# A nanobody against an EthD domain-containing protein

The target is an EthD domain-containing protein from Alphaproteobacteria, and the sequence shown may be one domain of it. The site combines largely nonpolar helix and strand surfaces with a polar loop. Every structure and outcome described here comes from computational prediction, and none is measured.

Target sequence: MTVTLITLLKRREGMSKADFIRYYEETHRLIGEQVLAGHATRYVRRFLHPADGTEQHEDADVVTEIDFPDQAACDACLTALADPATAAMIAADEENLFDRNRIRMFTVEEHQSALPPLPR

Starting nanobody: QVQLVESGGGLVQPGGSLRLSCAASGFNLFFAHMTWVRQAPGKGPEWIAVIERVYGLVRTDSTKGRFTISRDNAKNTLYLQMTSLKPEDTALYYCAKLKKPDDPTDYDYRGPGTQVTVSS

Computed backbone of the complex, before any changes:
């Protein structure tokens, strides 16, 4: 019954990736933690570096995962995010950090394989 | 499949009020950027208001301060509250699902619209 939201994000124009990661982890993450407290069970930021070393225009810079114990917890959290004062504060911070036109949110249909344990 | 169906239009006197509805199906309205657009006879389309996904932040054309966009996520329905109606507001009004929050003219789905006629 775990509910997962995945978000793909791109840094705003004119921002280096190093500055993006720093701002995200020093400012935006803390706002996220406060809003998610009491609702989410997991909040992960995965900053992406092209495995072949080549950045492409279509690349996201970060994938975030937020896990909730059930749909009710997710719905309560999203309702809290829509509070006008909360929404305005978060949106202002997102303007400092993200290209708003490239934010993509996904609900997740998860399928898991059972793999043998690693040796030893 | 995505569907949008508007209702609530009709004939109204100057100074009157109307509330338009846009029933959405095939997607969760909460995760969509939505807009209301109008088109008067002989004129191009004119966006009125946008409500952004999740946070529900609203942008309006400053010249349209009489109109308010809102949503009811439980009913999966978008609304446009119109007040102080004038003959110049006579138009076909339709809702649309936007691709991006910053471009209210670039949408992937729209409804057939509902006619609003403001006349003595």

Residues are numbered sequentially along each chain, without an antibody numbering scheme. In the starting model, the binder's CDR1 loop lies against target helix residue L78 and strand residues L5 and M105. CDR2 spans the target's helical surface from L81 to E94, its strand residues I103 and M105, and its loop residue R100. CDR3 meets that loop at R100 and N101. Each trial mutates the baseline, the best design so far.

## Trial 1: T105→D

T105→D, in CDR3, is predicted to be harmless but brings no gain, so the baseline keeps threonine. Neither side chain makes lasting contact with the target, which probably explains why the added charge matters so little.

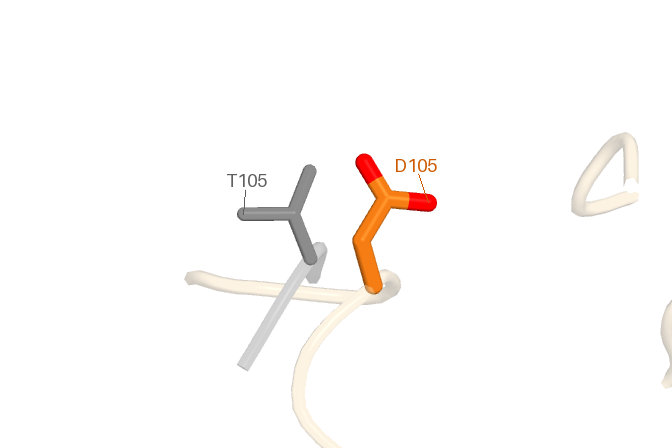
T105→D, with no target residue near enough to draw; close-ups show the old side chain in gray, the new in orange and target residues in blue. Dashes in these pictures mark polar contacts in a single prediction; a bond that most other predictions lack is treated as absent in the text.

## Trial 2: F31→Y

F31→Y, in CDR1, gives a predicted gain and enters the baseline. Phenylalanine rests against target L5, L78 and M105, while tyrosine keeps L78 and M105. The aromatic ring is preserved, but the added hydroxyl shows no hydrogen bond, so the contacts leave the gain unexplained.

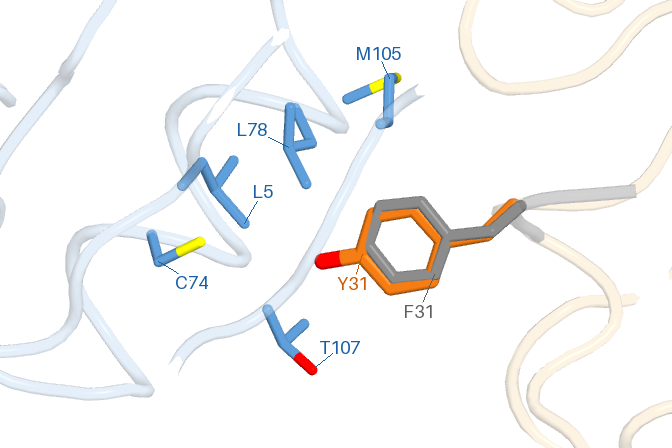
F31→Y, with target L5, C74, L78, M105 and T107.

## Trial 3: D102→Q

D102→Q, in CDR3, is predicted to be harmful and is dropped. Aspartate sits against target N101 and forms both backbone and side-chain hydrogen bonds with it, whereas glutamine only grazes it. The longer, neutral side chain seems unable to reproduce this close polar fit.

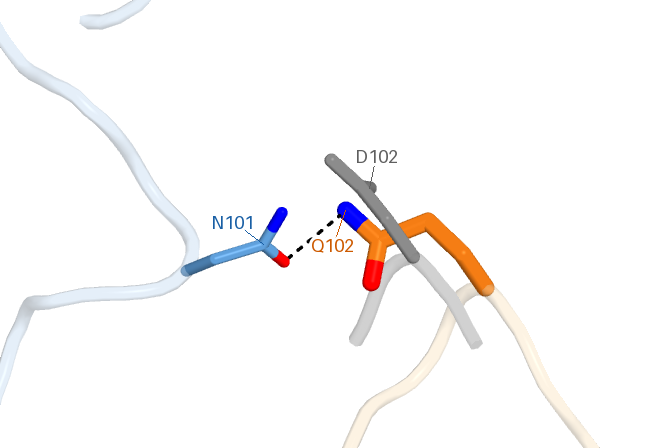
D102→Q beside target N101.

## Trial 4: F30→Y

With F30→Y, in CDR1, the prediction is about unchanged, and the baseline stands. Tyrosine preserves the contact with target L78 and adds a hydrogen bond to T79, while binder Y31 picks up target L5 and T107. Extra contacts do not necessarily make a better design.

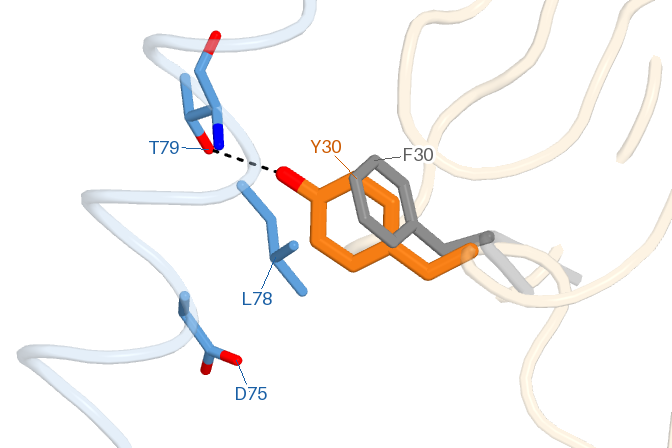
F30→Y, with target D75, L78 and T79.

## Trial 5: Y31→N

Y31→N, in CDR1, brings a large predicted loss, so tyrosine stays. Its ring covers target L78 and M105. With asparagine, the binder cannot be placed reliably, and its contacts are unknown. A small polar amide is probably a poor substitute for a ring on this nonpolar patch.

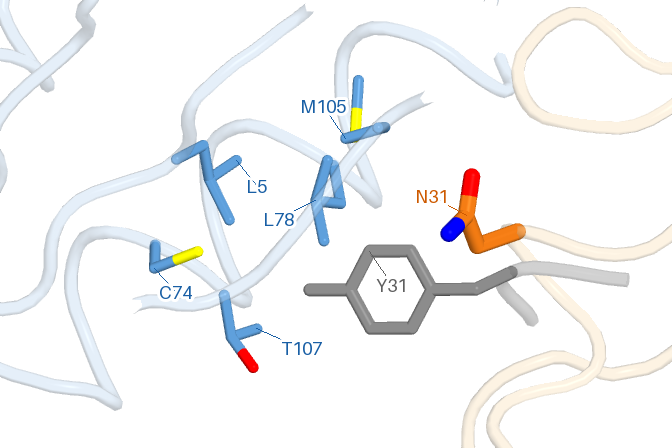
Y31→N, with target L5, C74, L78, M105 and T107.

## Trial 6: D102→E

The CDR3 mutation D102→E is a predicted loss and is set aside. Glutamate forms a salt bridge with target R100 but gives up aspartate's hydrogen bonds to N101. Glutamine and glutamate are both a carbon longer than aspartate, which suggests that length matters here and that negative charge alone is insufficient.

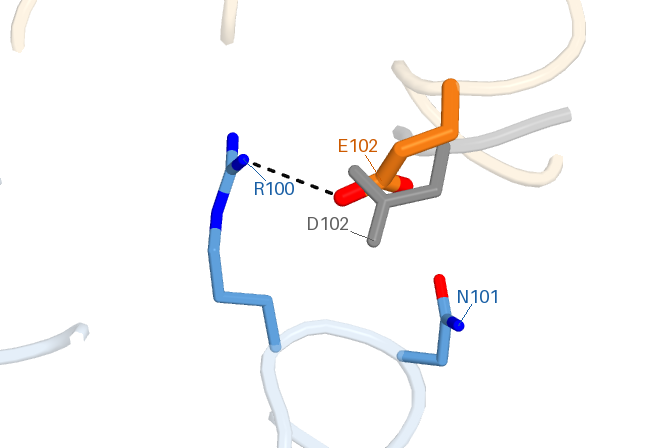
D102→E beside target R100 and N101.

## Trial 7: V54→P

V54→P, in CDR2, is predicted to be harmful, and valine remains. Valine touches target L81 and M105, while proline finds no steady partner. Binder Y55 also loses its hydrogen bond to target E94, binder L57 shifts from target A87 to A91, and binder Y31 regains target L5. Proline's constrained backbone may reshape the loop.

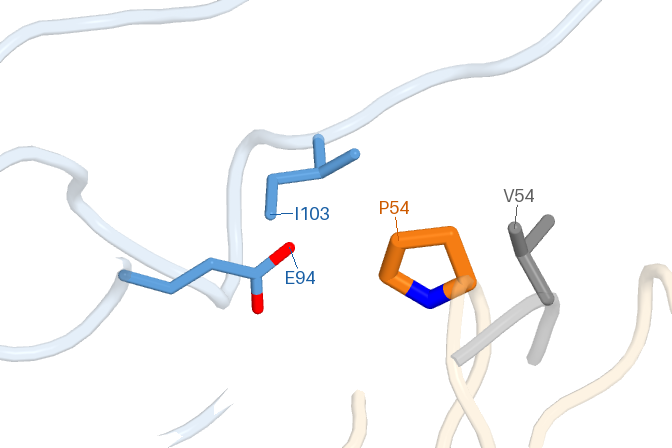
V54→P, with the old binder laid onto the new pose and target E94 and I103 drawn.

## Trial 8: Y55→L

Y55→L, in CDR2, is predicted to be helpful and is carried forward. Tyrosine lies against target L81, A87, I90 and E94, hydrogen-bonding to the last. Leucine trades E94 for A91 and keeps the others. Elsewhere, binder Y31 gains target L5 and binder V54 loses target L81.

A branched aliphatic side chain plausibly fits this nonpolar helical surface better. The lost hydrogen bond may be worth little, since water can also satisfy a glutamate.

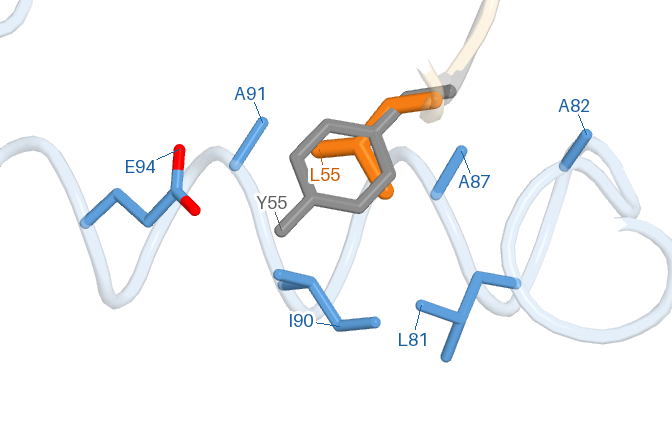
Y55→L among target L81, A82, A87, I90, A91 and E94.

## Trial 9: R53→K

R53→K, in CDR2, produces a predicted loss and is not kept. Arginine lies along target strand residues I103 and M105, whereas lysine makes only a hydrogen bond to the I103 backbone. Both are positive, so arginine's advantage probably comes from its reach and broad, flat end.

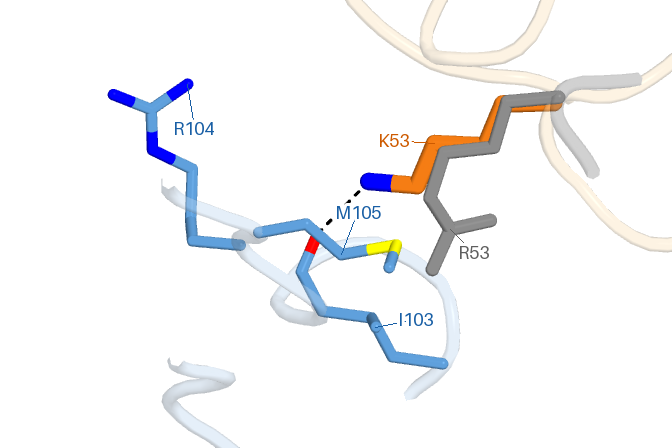
R53→K, with target I103, R104 and M105.

## Trial 10: V54→Q

For V54→Q, in CDR2, the predicted loss is large, and the baseline is unchanged. Both residues touch target M105, so the contacts do not account for the difference. One possibility is that the longer, polar side chain sheds water without finding a hydrogen-bond partner.

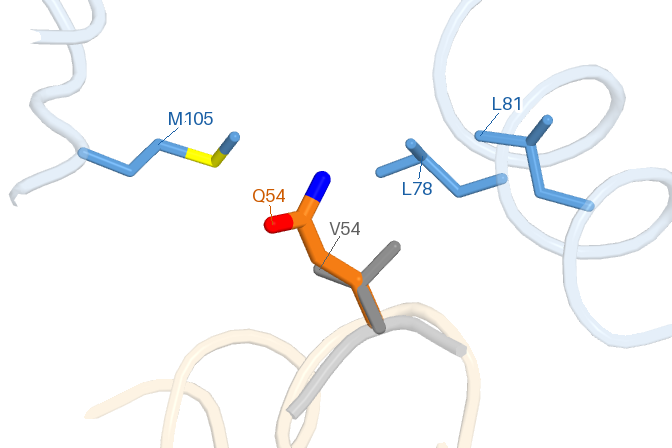
V54→Q, with target L78, L81 and M105.

## Trial 11: L57→D

L57→D, also in CDR2, is predicted to be very harmful and is discarded. Leucine covers target A87 and A91, while aspartate hardly reaches A91. Alanine methyl groups offer nothing to a carboxylate, so lost nonpolar contact and an unpaired charge are likely causes.

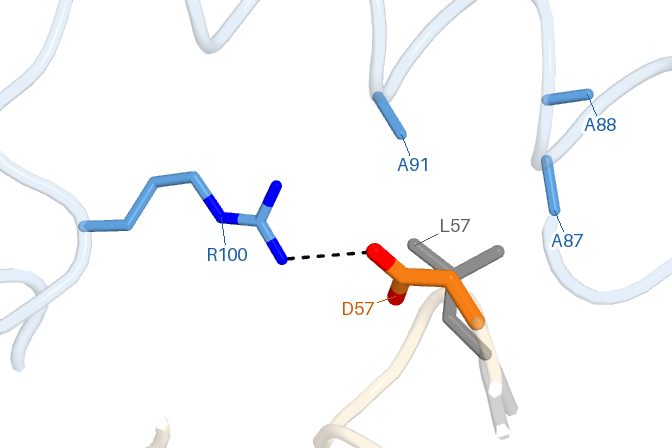
L57→D, with target A87, A88, A91 and R100.

## Trial 12: E52→L

E52→L, in CDR2, causes a large predicted loss, and glutamate is retained. In the baseline it forms a salt bridge with target R100, which leucine cannot do. The mutant's placement is too uncertain to assign contacts, but the result suggests that this charge pair helps anchor the binder.

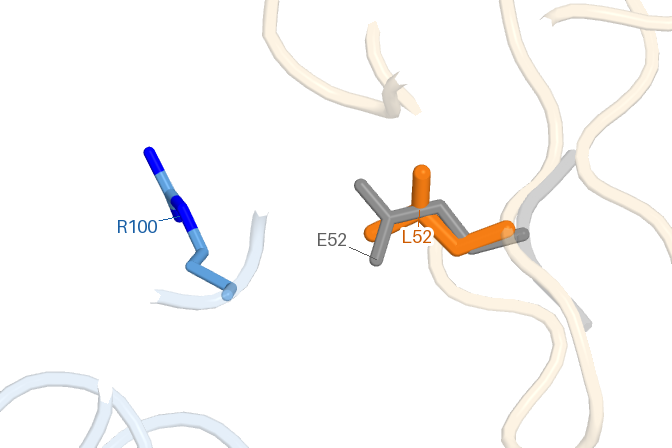
E52→L, with target R100.

## Trial 13: F30→Y

F30→Y, now on a baseline carrying L55, is again predicted to be harmless, without benefit, and is not adopted. Like phenylalanine, tyrosine leans on target L78, and here it adds hydrogen bonds to the backbone of L78 and T79. These may merely replace bonds to water.

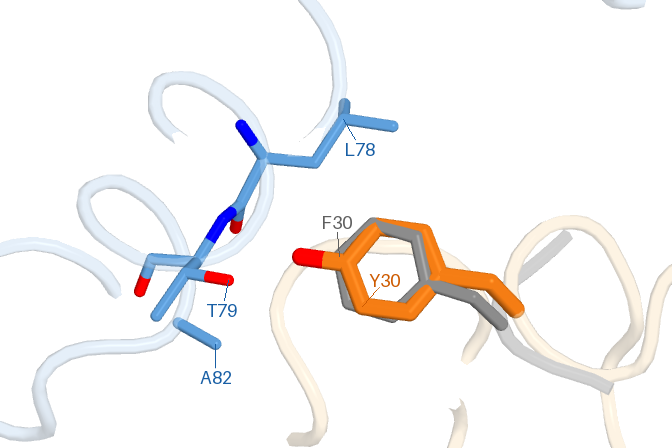
F30→Y, with target L78, T79 and A82.

## Trial 14: R53→T

The CDR2 mutation R53→T is predicted to be strongly harmful, so arginine stays. Threonine loses target I103 and M105 and makes no lasting contact in their place. Binder Y31 also loses target L5, and binder L55 loses target A91. Together with the lysine result, this suggests that arginine's hold on the strand helps seat the binder.

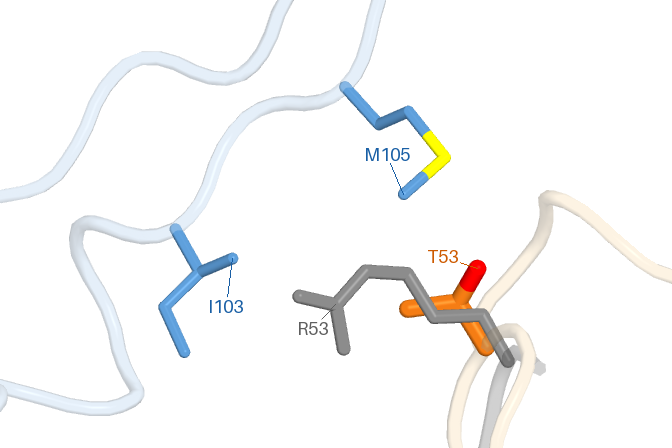
R53→T, with target I103 and M105.

## Trial 15: F30→V

F30→V, in CDR1, yields a predicted gain and joins the baseline. Valine keeps phenylalanine's contact with target L78. Meanwhile, binder Y31 gains target T107, and binder V54 gains target L78 and L81. A side chain smaller than either aromatic ring may let the neighbors settle closer, although some of these contacts also appear with tyrosine, without benefit.

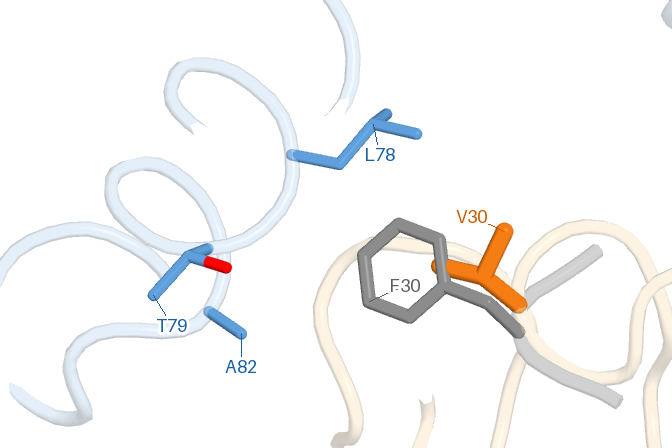
F30→V, with target L78, T79 and A82.

## Trial 16: K100→Y

K100→Y, in CDR3, gives neither a predicted gain nor a loss, and lysine remains. Either side chain rests against target N101, although with tyrosine, binder D102 loses its packing and a hydrogen bond there. The contacts do not show what offsets that change.

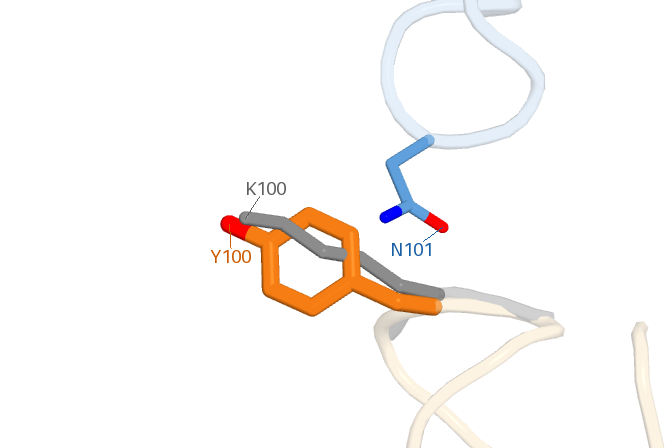
K100→Y beside target N101.

## The final design

The best design is the baseline from trial 15, carrying F30→V + F31→Y + Y55→L. It shows a large predicted gain over the start, and its interface is modelled with confidence.

Final sequence: QVQLVESGGGLVQPGGSLRLSCAASGFNLVYAHMTWVRQAPGKGPEWIAVIERVLGLVRTDSTKGRFTISRDNAKNTLYLQMTSLKPEDTALYYCAKLKKPDDPTDYDYRGPGTQVTVSS

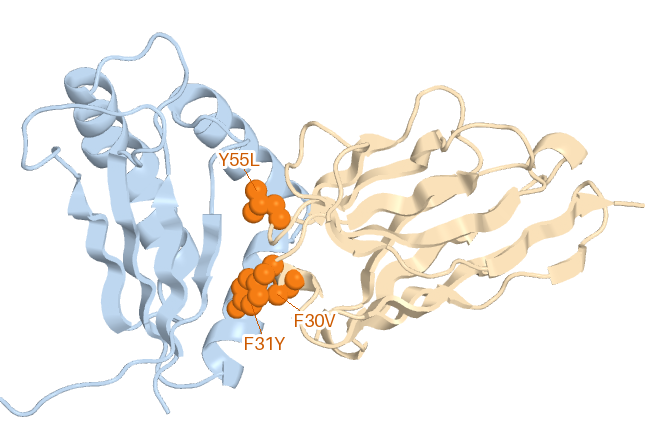
The final complex, with the target in pale blue, the binder in pale orange and the side chains of F30→V + F31→Y + Y55→L as orange spheres.

## What this target wants from a binder

The predictions favor a closely fitted nonpolar core. Binder position 31 suits an aromatic ring, preferably tyrosine, over target L5, L78, M105 and T107. Aliphatic side chains do best around it: valine at binder position 30 against target L78, valine at 54 between helix and strand, and leucines at 55 and 57 on the helical surface around target A87.

Beside this core, they favor polar residues of specific shape. Binder E52 pairs with target R100, binder R53 lies along target I103 and M105, and the short binder D102 engages both target R100 and N101 in the final model. Binder positions 100 and 105 tolerate the replacements tried.

The predictions argue against small polar residues at binder position 31, polar or charged ones at 54 and 57, proline at 54, removing the acid at 52, shortening 53 and lengthening 102. Added hydrogen bonds from position 30 bring no predicted benefit, and at 53 and 102, keeping the charge does not make up for changing the shape.